Student: The target is a bacterial hemoglobin-like protein: MQTLYDQLGGEQKVRELADAFYDVMDTNERAKTIRALHPKNLDASREKFFMFLSGWLGGPPLYVNHFGHPRLRARHLPFPIGEKERDEWMLCMREAMNRVGLNDLVKAQLEGAFFRTADFMRNQG

The starting binder is an antibody Fv, numbered sequentially along each chain: VH: DVQLQQSGAELVRPGASVKLSCKASGYTFTDYVMHWVKQTPVHGLEWIGAIFSLNDRIAYSQKFKGKATKTADKSSSTAYMELRSLTSEDSAVYYCTIEDPELDAIAYWGQGTLVTVSS VL: DIVMTQSPKSMSMSVGERVTLSCKASENVFIFVSWYQQKPEQSPKLLIYGAYFRATGVPDRFTGSGSATDFTLTLSSVQAEDLADYYCGQGIYAPRTFGAGTKLELK

Folding the sequences together gives this model.
Amino acid sequence: MQTLYDQLGGEQKVRELADAFYDVMDTNERAKTIRALHPKNLDASREKFFMFLSGWLGGPPLYVNHFGHPRLRARHLPFPIGEKERDEWMLCMREAMNRVGLNDLVKAQLEGAFFRTADFMRNQG
Amino acid sequence: DVQLQQSGAELVRPGASVKLSCKASGYTFTDYVMHWVKQTPVHGLEWIGAIFSLNDRIAYSQKFKGKATKTADKSSSTAYMELRSLTSEDSAVYYCTIEDPELDAIAYWGQGTLVTVSS
Amino acid sequence: DIVMTQSPKSMSMSVGERVTLSCKASENVFIFVSWYQQKPEQSPKLLIYGAYFRATGVPDRFTGSGSATDFTLTLSSVQAEDLADYYCGQGIYAPRTFGAGTKLELK
């Protein structure tokens, strides 16, 4: 059965998506709240997110193999993450998907899944 | 040692309300998310909702909105759940549980409180 | 809501046999599936989190696997103390949802 990883175009396309996501976060004024929650240098964030997306989309489980369990709740507890931060995250992801040129069916499938995952990180009302 | 001590069994009449308690110990109460879960033979395990102790955020399953009200007392590390307008469908074992943020999973379960709604 | 479908509903096994339990999610949950053991008159106990990470104190004979939508719990050699109900659940998307369970019985 063909995975979303394969449908997107494998490693190269997934890496492009992760890079575009952080390019948007680094430059878009409408995402400055979540940008402020990240380190000054985004290189490690880009690599970790690419590795996470690889497994999450059904490709090689790079993040889990290298770092173990993602610990999403624990990693995000120190930061105030509310609806604003979730929505800024989604703004970055939507724009990244557009820049990478994903077809409309793939974007629709991913948007809902990304929203549910981003919403899990919320620790503010 | 994480421990969740729940209040005792309840036998109640239809239409009444009941308030269940869950006292937590052995961890930092504000670092964890507490969940309530209903168990019946017919429907199995059903999630009722969660309390995020850090910011008092409360989430409910759509099915249990209006039926269940959750509160917490941080000073005593005790969570409460009130079930209102009881019917026979509310007869169940109710668990308080703790999500472990290192596991992204419900990891610790109280002993359960049996609620029996007699007709 | 994400539906978690377990199969079989029950199975009878002899001590020492290999057992494989199935859990299928109606939507992609990545690896965020947990497995719970519930013995009669007891609370559920966490066995596996993140699809394949064993909780503290869980014997090596319990192995979880899967990602996305298809998950399995395998007991490499069933022991008498393993006779219980087994539930899967997805752990991060609201509402949290659980499978209907698999009852493991001794022949």

Where do they meet?

Tutor: The heavy chain covers target His69 through Leu77 and the tail, Arg122 to Gly125. The light chain shares that first stretch and reaches helices bearing target Trp56 and Arg116. Every structure and binding effect here, however plausible, is computed rather than measured.

Student: The first step changes heavy-chain asparagine 55 to histidine and light-chain phenylalanine 32 to tyrosine. Worth it?

Tutor: Probably not; binding is predicted to fall. His55 trades a hydrogen bond to target Asn123's backbone for one to Leu77's. Tyr32 keeps target Pro70 and Leu72 and adds His69, while heavy-chain Arg57 loses target Gly125. These contacts don't single out either edit.

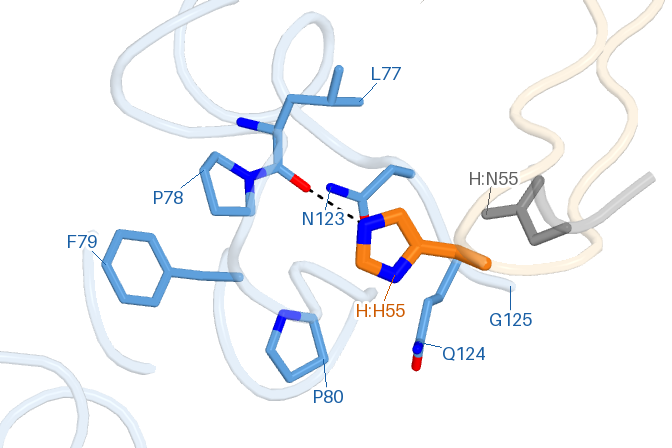
Heavy-chain asparagine 55 to histidine near target Leu77, Asn123 and Gln124, with the old side chain gray, the new orange and target residues blue. Each close-up shows one of several predicted models, with close polar atoms joined by dashes; only those that persist from model to model count as bonds in the text.

Student: Is light-chain glycine 50 to histidine a gain or a loss?

Tutor: A large predicted loss. Gly50, in CDR-L2, only grazes target His69, and the variant has no reliable pose. There may be no room for a ring.

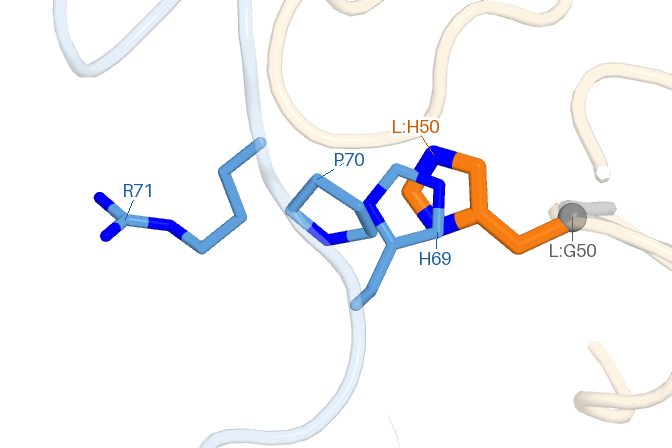
Light-chain glycine 50 to histidine, overlaid on the earlier design's pose, near target His69, Pro70 and Arg71.

Student: Do light-chain phenylalanine 30 to histidine and tyrosine 49 to threonine improve binding?

Tutor: No, predicted binding is far worse. Phe30 in CDR-L1 lies against target Phe52, Gly55 and Trp56, and framework Tyr49 against target His69. The variant can't be placed confidently. Either a more polar ring at 30 or a missing ring at 49 could be responsible.

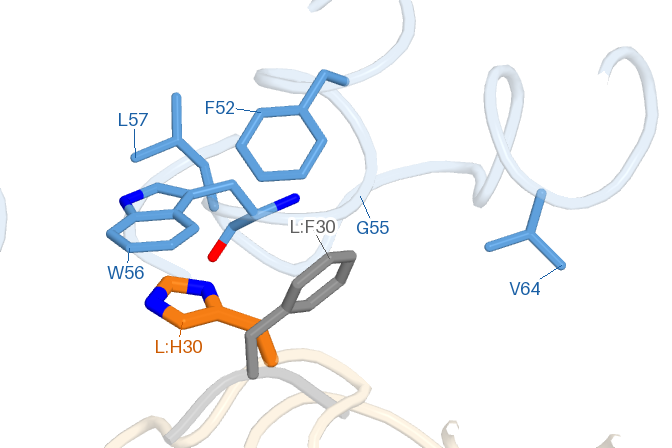
Light-chain phenylalanine 30 to histidine near target Phe52, Gly55 and Trp56.

Student: With heavy-chain arginine 57 to lysine and light-chain phenylalanine 30 to proline, how does binding compare with the running best?

Tutor: It is modelled as much weaker. Lys57 keeps a positive charge beside target Arg122 but loses Gln124 and Gly125. Pro30 retains only target Trp56. Both edits shed packing, so either may contribute.

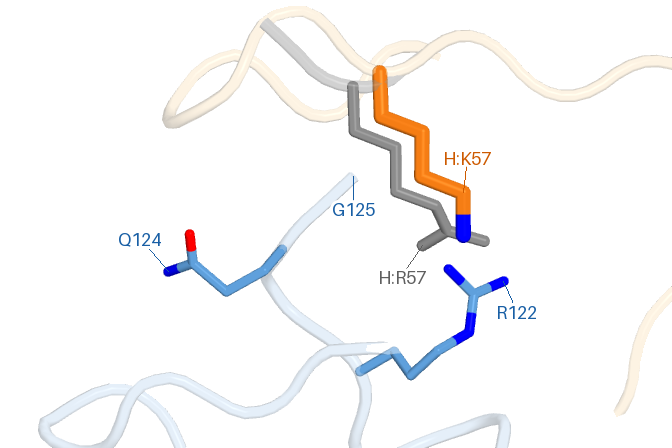
Heavy-chain arginine 57 to lysine near target Arg122, Gln124 and Gly125.

Student: Would heavy-chain proline 101 to isoleucine make a stronger or weaker candidate?

Tutor: Far weaker, the prediction says. Both residues touch target Arg73, Ala74 and Leu77 and share a backbone hydrogen bond with Ala74, so contacts don't explain it. Proline's rigidity may hold CDR-H3 in shape.

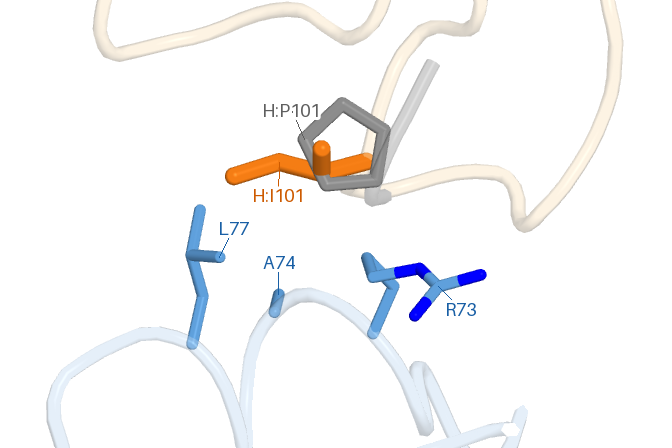
Heavy-chain proline 101 to isoleucine near target Arg73, Ala74 and Leu77.

Student: Would heavy-chain aspartate 104 to leucine bind any differently?

Tutor: Yes, much more weakly in the model. Asp104 nestles against target His69, Arg71 and Leu72, hydrogen-bonding to the backbone of Leu72 and Arg73. Leucine's side chain cannot make such bonds, which may be why no dependable pose emerges.

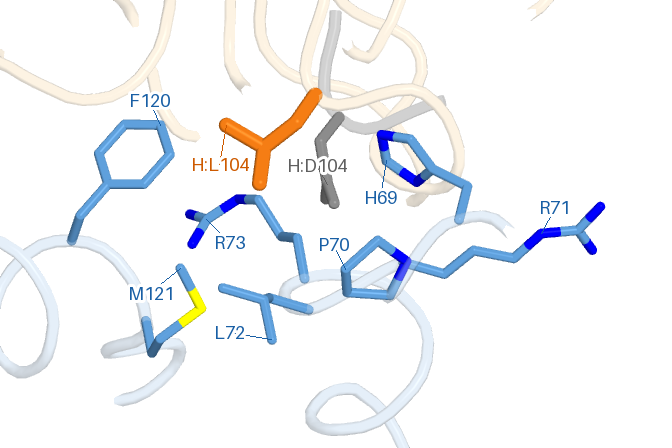
Heavy-chain aspartate 104 to leucine near target His69, Arg71, Leu72 and Arg73.

Student: I'm thinking about light-chain isoleucine 92 to tyrosine. Worth it?

Tutor: Probably not; binding is expected to fall sharply. Ile92 in CDR-L3 makes a nonpolar contact with target Phe120. With tyrosine the pose is uncertain, perhaps because the longer side chain doesn't fit.

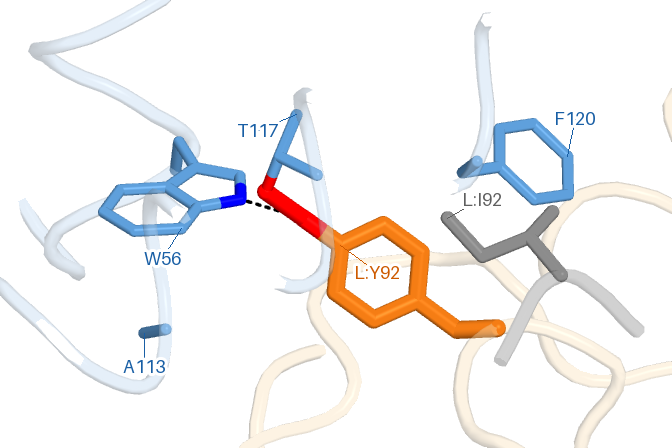
Light-chain isoleucine 92 to tyrosine near target Thr117 and Phe120.

Student: Is light-chain phenylalanine 32 to tryptophan a gain or a loss?

Tutor: A heavy loss, as computed. Phe32 rests on target Pro70 and Leu72, while the tryptophan variant yields no trustworthy placement. The double ring may be too bulky. After these steps, the starting design is still the running best.

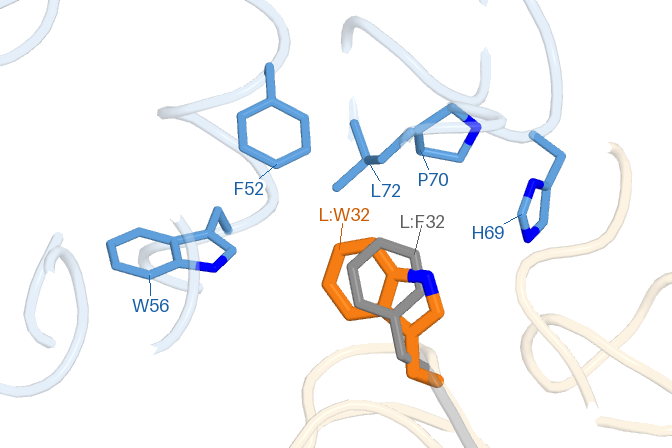
Light-chain phenylalanine 32 to tryptophan near target Pro70 and Leu72.

Student: Does heavy-chain arginine 57 to tyrosine make it bind better?

Tutor: Yes, predicted binding goes up. Arg57 in CDR-H2 puts like charge beside target Arg122. Tyr57 instead hydrogen-bonds to that arginine, keeps Gln124 and Gly125, and adds Asn123. Heavy-chain Val33 and Phe52 also reach target Leu77. Relief of repulsion, which lysine wouldn't provide, plausibly helps. This becomes the running best.

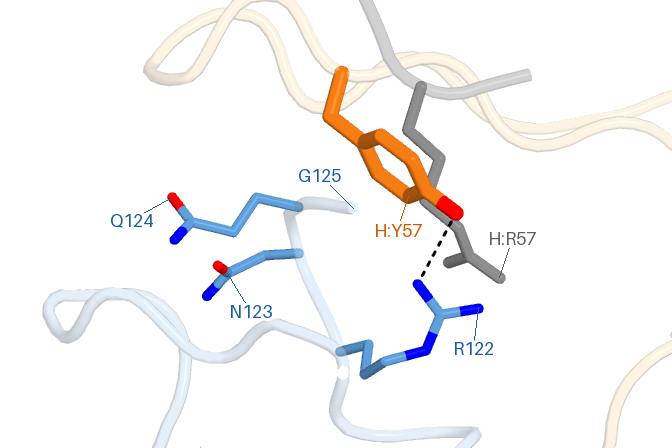
Heavy-chain arginine 57 to tyrosine near target Arg122, Asn123, Gln124 and Gly125.

Student: Describe binding with heavy-chain tyrosine 57 to arginine and light-chain tyrosine 52 to phenylalanine.

Tutor: It is predicted to be weaker than the running best. Arg57 bonds to target Arg122's backbone but restores the like-charge pairing. Light-chain Phe52 touches target Val64 just as tyrosine does. Given the previous step, I suspect the arginine, though the other edit isn't tested alone. Both tyrosines stay.

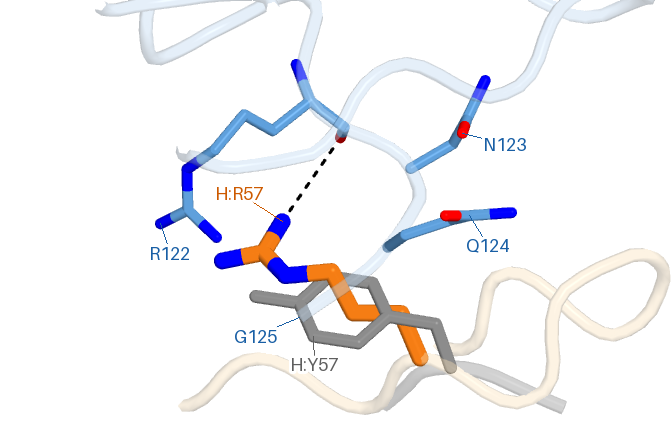
Heavy-chain tyrosine 57 to arginine near target Arg122, Asn123 and Gln124.

Student: Would heavy-chain asparagine 55 to arginine be a stronger or weaker candidate?

Tutor: Stronger, by prediction. Asn55 hydrogen-bonds to target Asn123. Arg55 gives that up, bonds to the backbone of target Pro78, and lies along Pro80 and Gln124. Its length probably lets it bridge that loop and the tail, reaching further than histidine does. It joins Tyr57 in the running best.

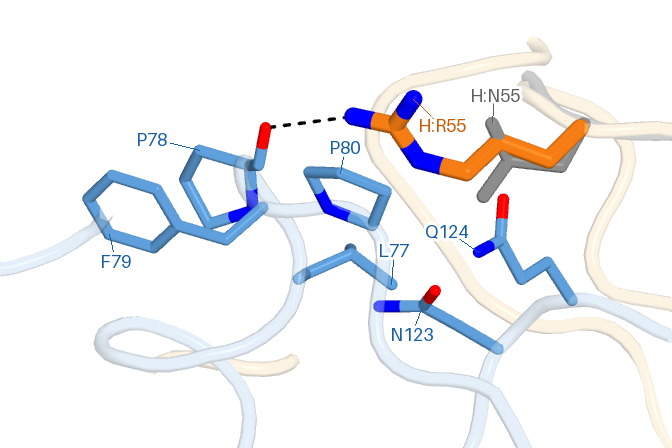
Heavy-chain asparagine 55 to arginine near target Pro78, Pro80, Asn123 and Gln124.

Student: Would heavy-chain leucine 103 to methionine with light-chain tyrosine 93 to isoleucine change binding?

Tutor: Yes, the model has it binding more strongly. Met103 keeps leucine's backbone hydrogen bond to target His69. Ile93 retains target Arg116 but loses Thr117. Heavy-chain Glu102 and light-chain Phe32 gain contact with target His69, so the loops may settle better there. Neither edit can be credited alone, and both are carried forward.

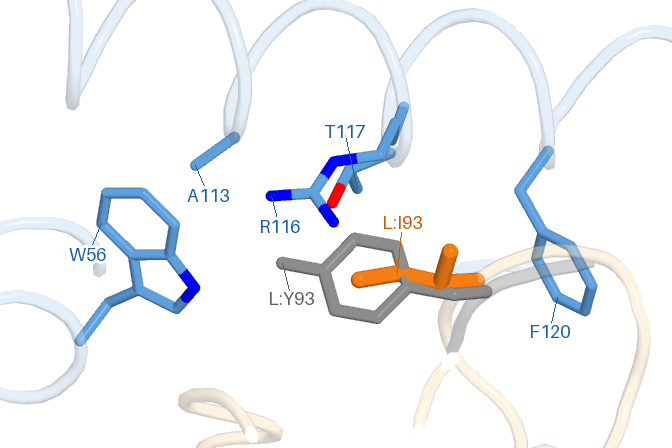
Light-chain tyrosine 93 to isoleucine near target Arg116 and Thr117.

Student: Next is heavy-chain phenylalanine 52 to leucine. Worth it?

Tutor: Probably not; a drop in binding is predicted. Leu52 keeps target Leu77 and Asn123 but loses Arg73. Heavy-chain Val33 also loses its packing, and Tyr57 its hydrogen bond. The flat ring likely suits the arginine and supports these neighbors.

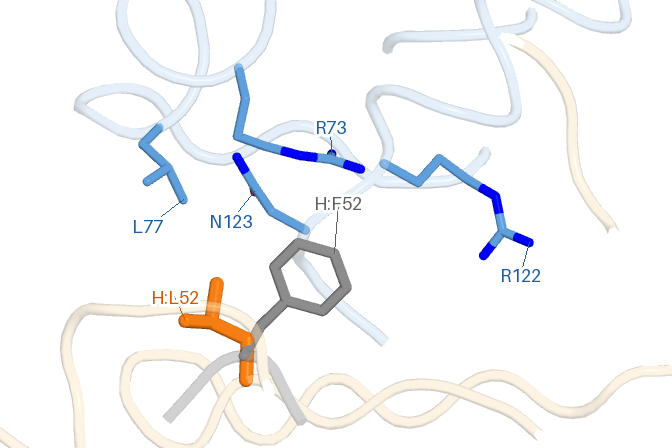
Heavy-chain phenylalanine 52 to leucine near target Arg73, Leu77 and Asn123.

Student: Are light-chain phenylalanine 32 to glutamate and isoleucine 93 to leucine together a gain or a loss?

Tutor: A steep predicted loss. Phe32 now touches target Phe52, His69, Pro70 and Leu72; Glu32 offers only a hydrogen bond to His69. Leu93 keeps target Arg116 and adds Thr117, but CDR-H3 loses hydrogen bonds to target His69 and Arg71. Charge on a largely nonpolar patch is the likelier cause, though the edits aren't separated.

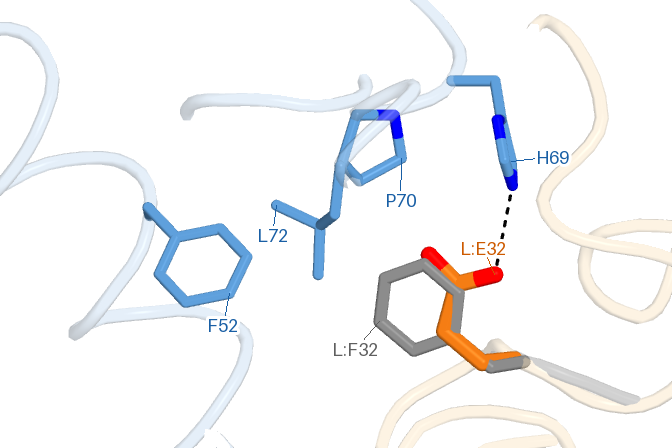
Light-chain phenylalanine 32 to glutamate near target Phe52, His69, Pro70 and Leu72.

Student: Does light-chain asparagine 28 to tryptophan improve binding?

Tutor: No, computed binding is far worse. Trp28 keeps the hydrogen bond to target Trp56's backbone and adds packing against Trp56, Leu57 and Gly58. Yet heavy-chain Val33 and Phe52 lose target Arg73. The bulk may shift the whole antibody, but the local contacts don't explain the drop.

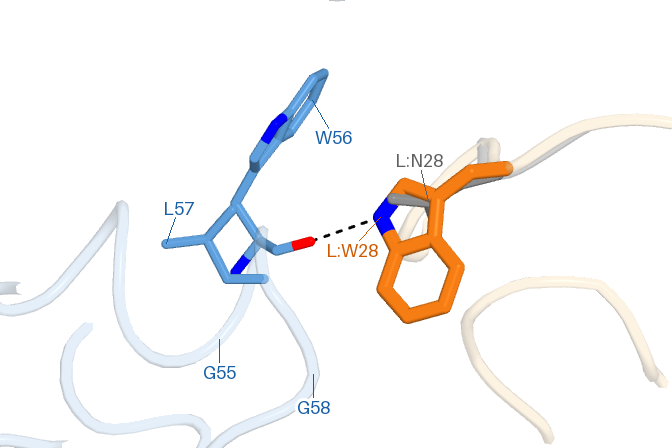
Light-chain asparagine 28 to tryptophan near target Trp56, Leu57 and Gly58.

Student: Which design is best overall?

Tutor: The one with heavy-chain Arg55, Tyr57 and Met103 and light-chain Ile93. It has a confidently modelled interface and is predicted to bind far better than the start: VH: DVQLQQSGAELVRPGASVKLSCKASGYTFTDYVMHWVKQTPVHGLEWIGAIFSLRDYIAYSQKFKGKATKTADKSSSTAYMELRSLTSEDSAVYYCTIEDPEMDAIAYWGQGTLVTVSS VL: DIVMTQSPKSMSMSVGERVTLSCKASENVFIFVSWYQQKPEQSPKLLIYGAYFRATGVPDRFTGSGSATDFTLTLSSVQAEDLADYYCGQGIIAPRTFGAGTKLELK

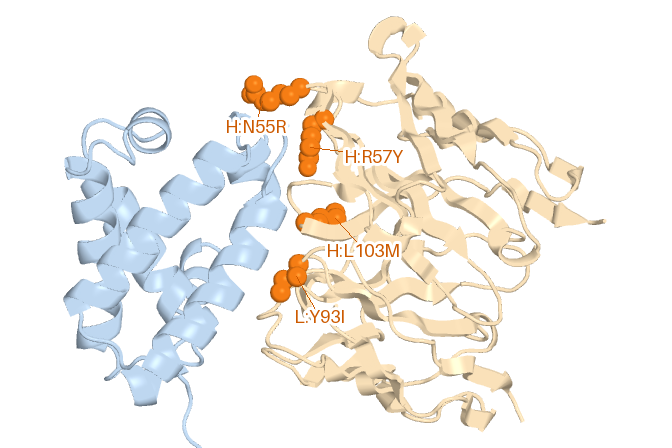
The final complex, with the target pale blue, the binder pale orange and side chains that differ from the start as orange spheres.

Student: So what does this target want?

Tutor: The predictions favor an acidic CDR-H3: heavy-chain Glu99 and Glu102 pair with target Arg73 and Arg71, and Asp104 grips the backbone there, with rigid Pro101 nearby. In CDR-H2 they favor aromatic Phe52 against target Arg73, long Arg55 reaching target Pro78, and neutral, hydrogen-bonding Tyr57 beside target Arg122.

On the light chain, they favor Phe30 and Phe32 over the nonpolar patch around target Phe52, Trp56 and Pro70, though edits at 30 come only in pairs. Light-chain Ile93 and heavy-chain Met103 are supported only together.

They argue against positive charge at heavy-chain 57, leucine at heavy-chain 104, probably negative charge at light-chain 32, and bulkier rings at light-chain 28, 32, 50 and 92.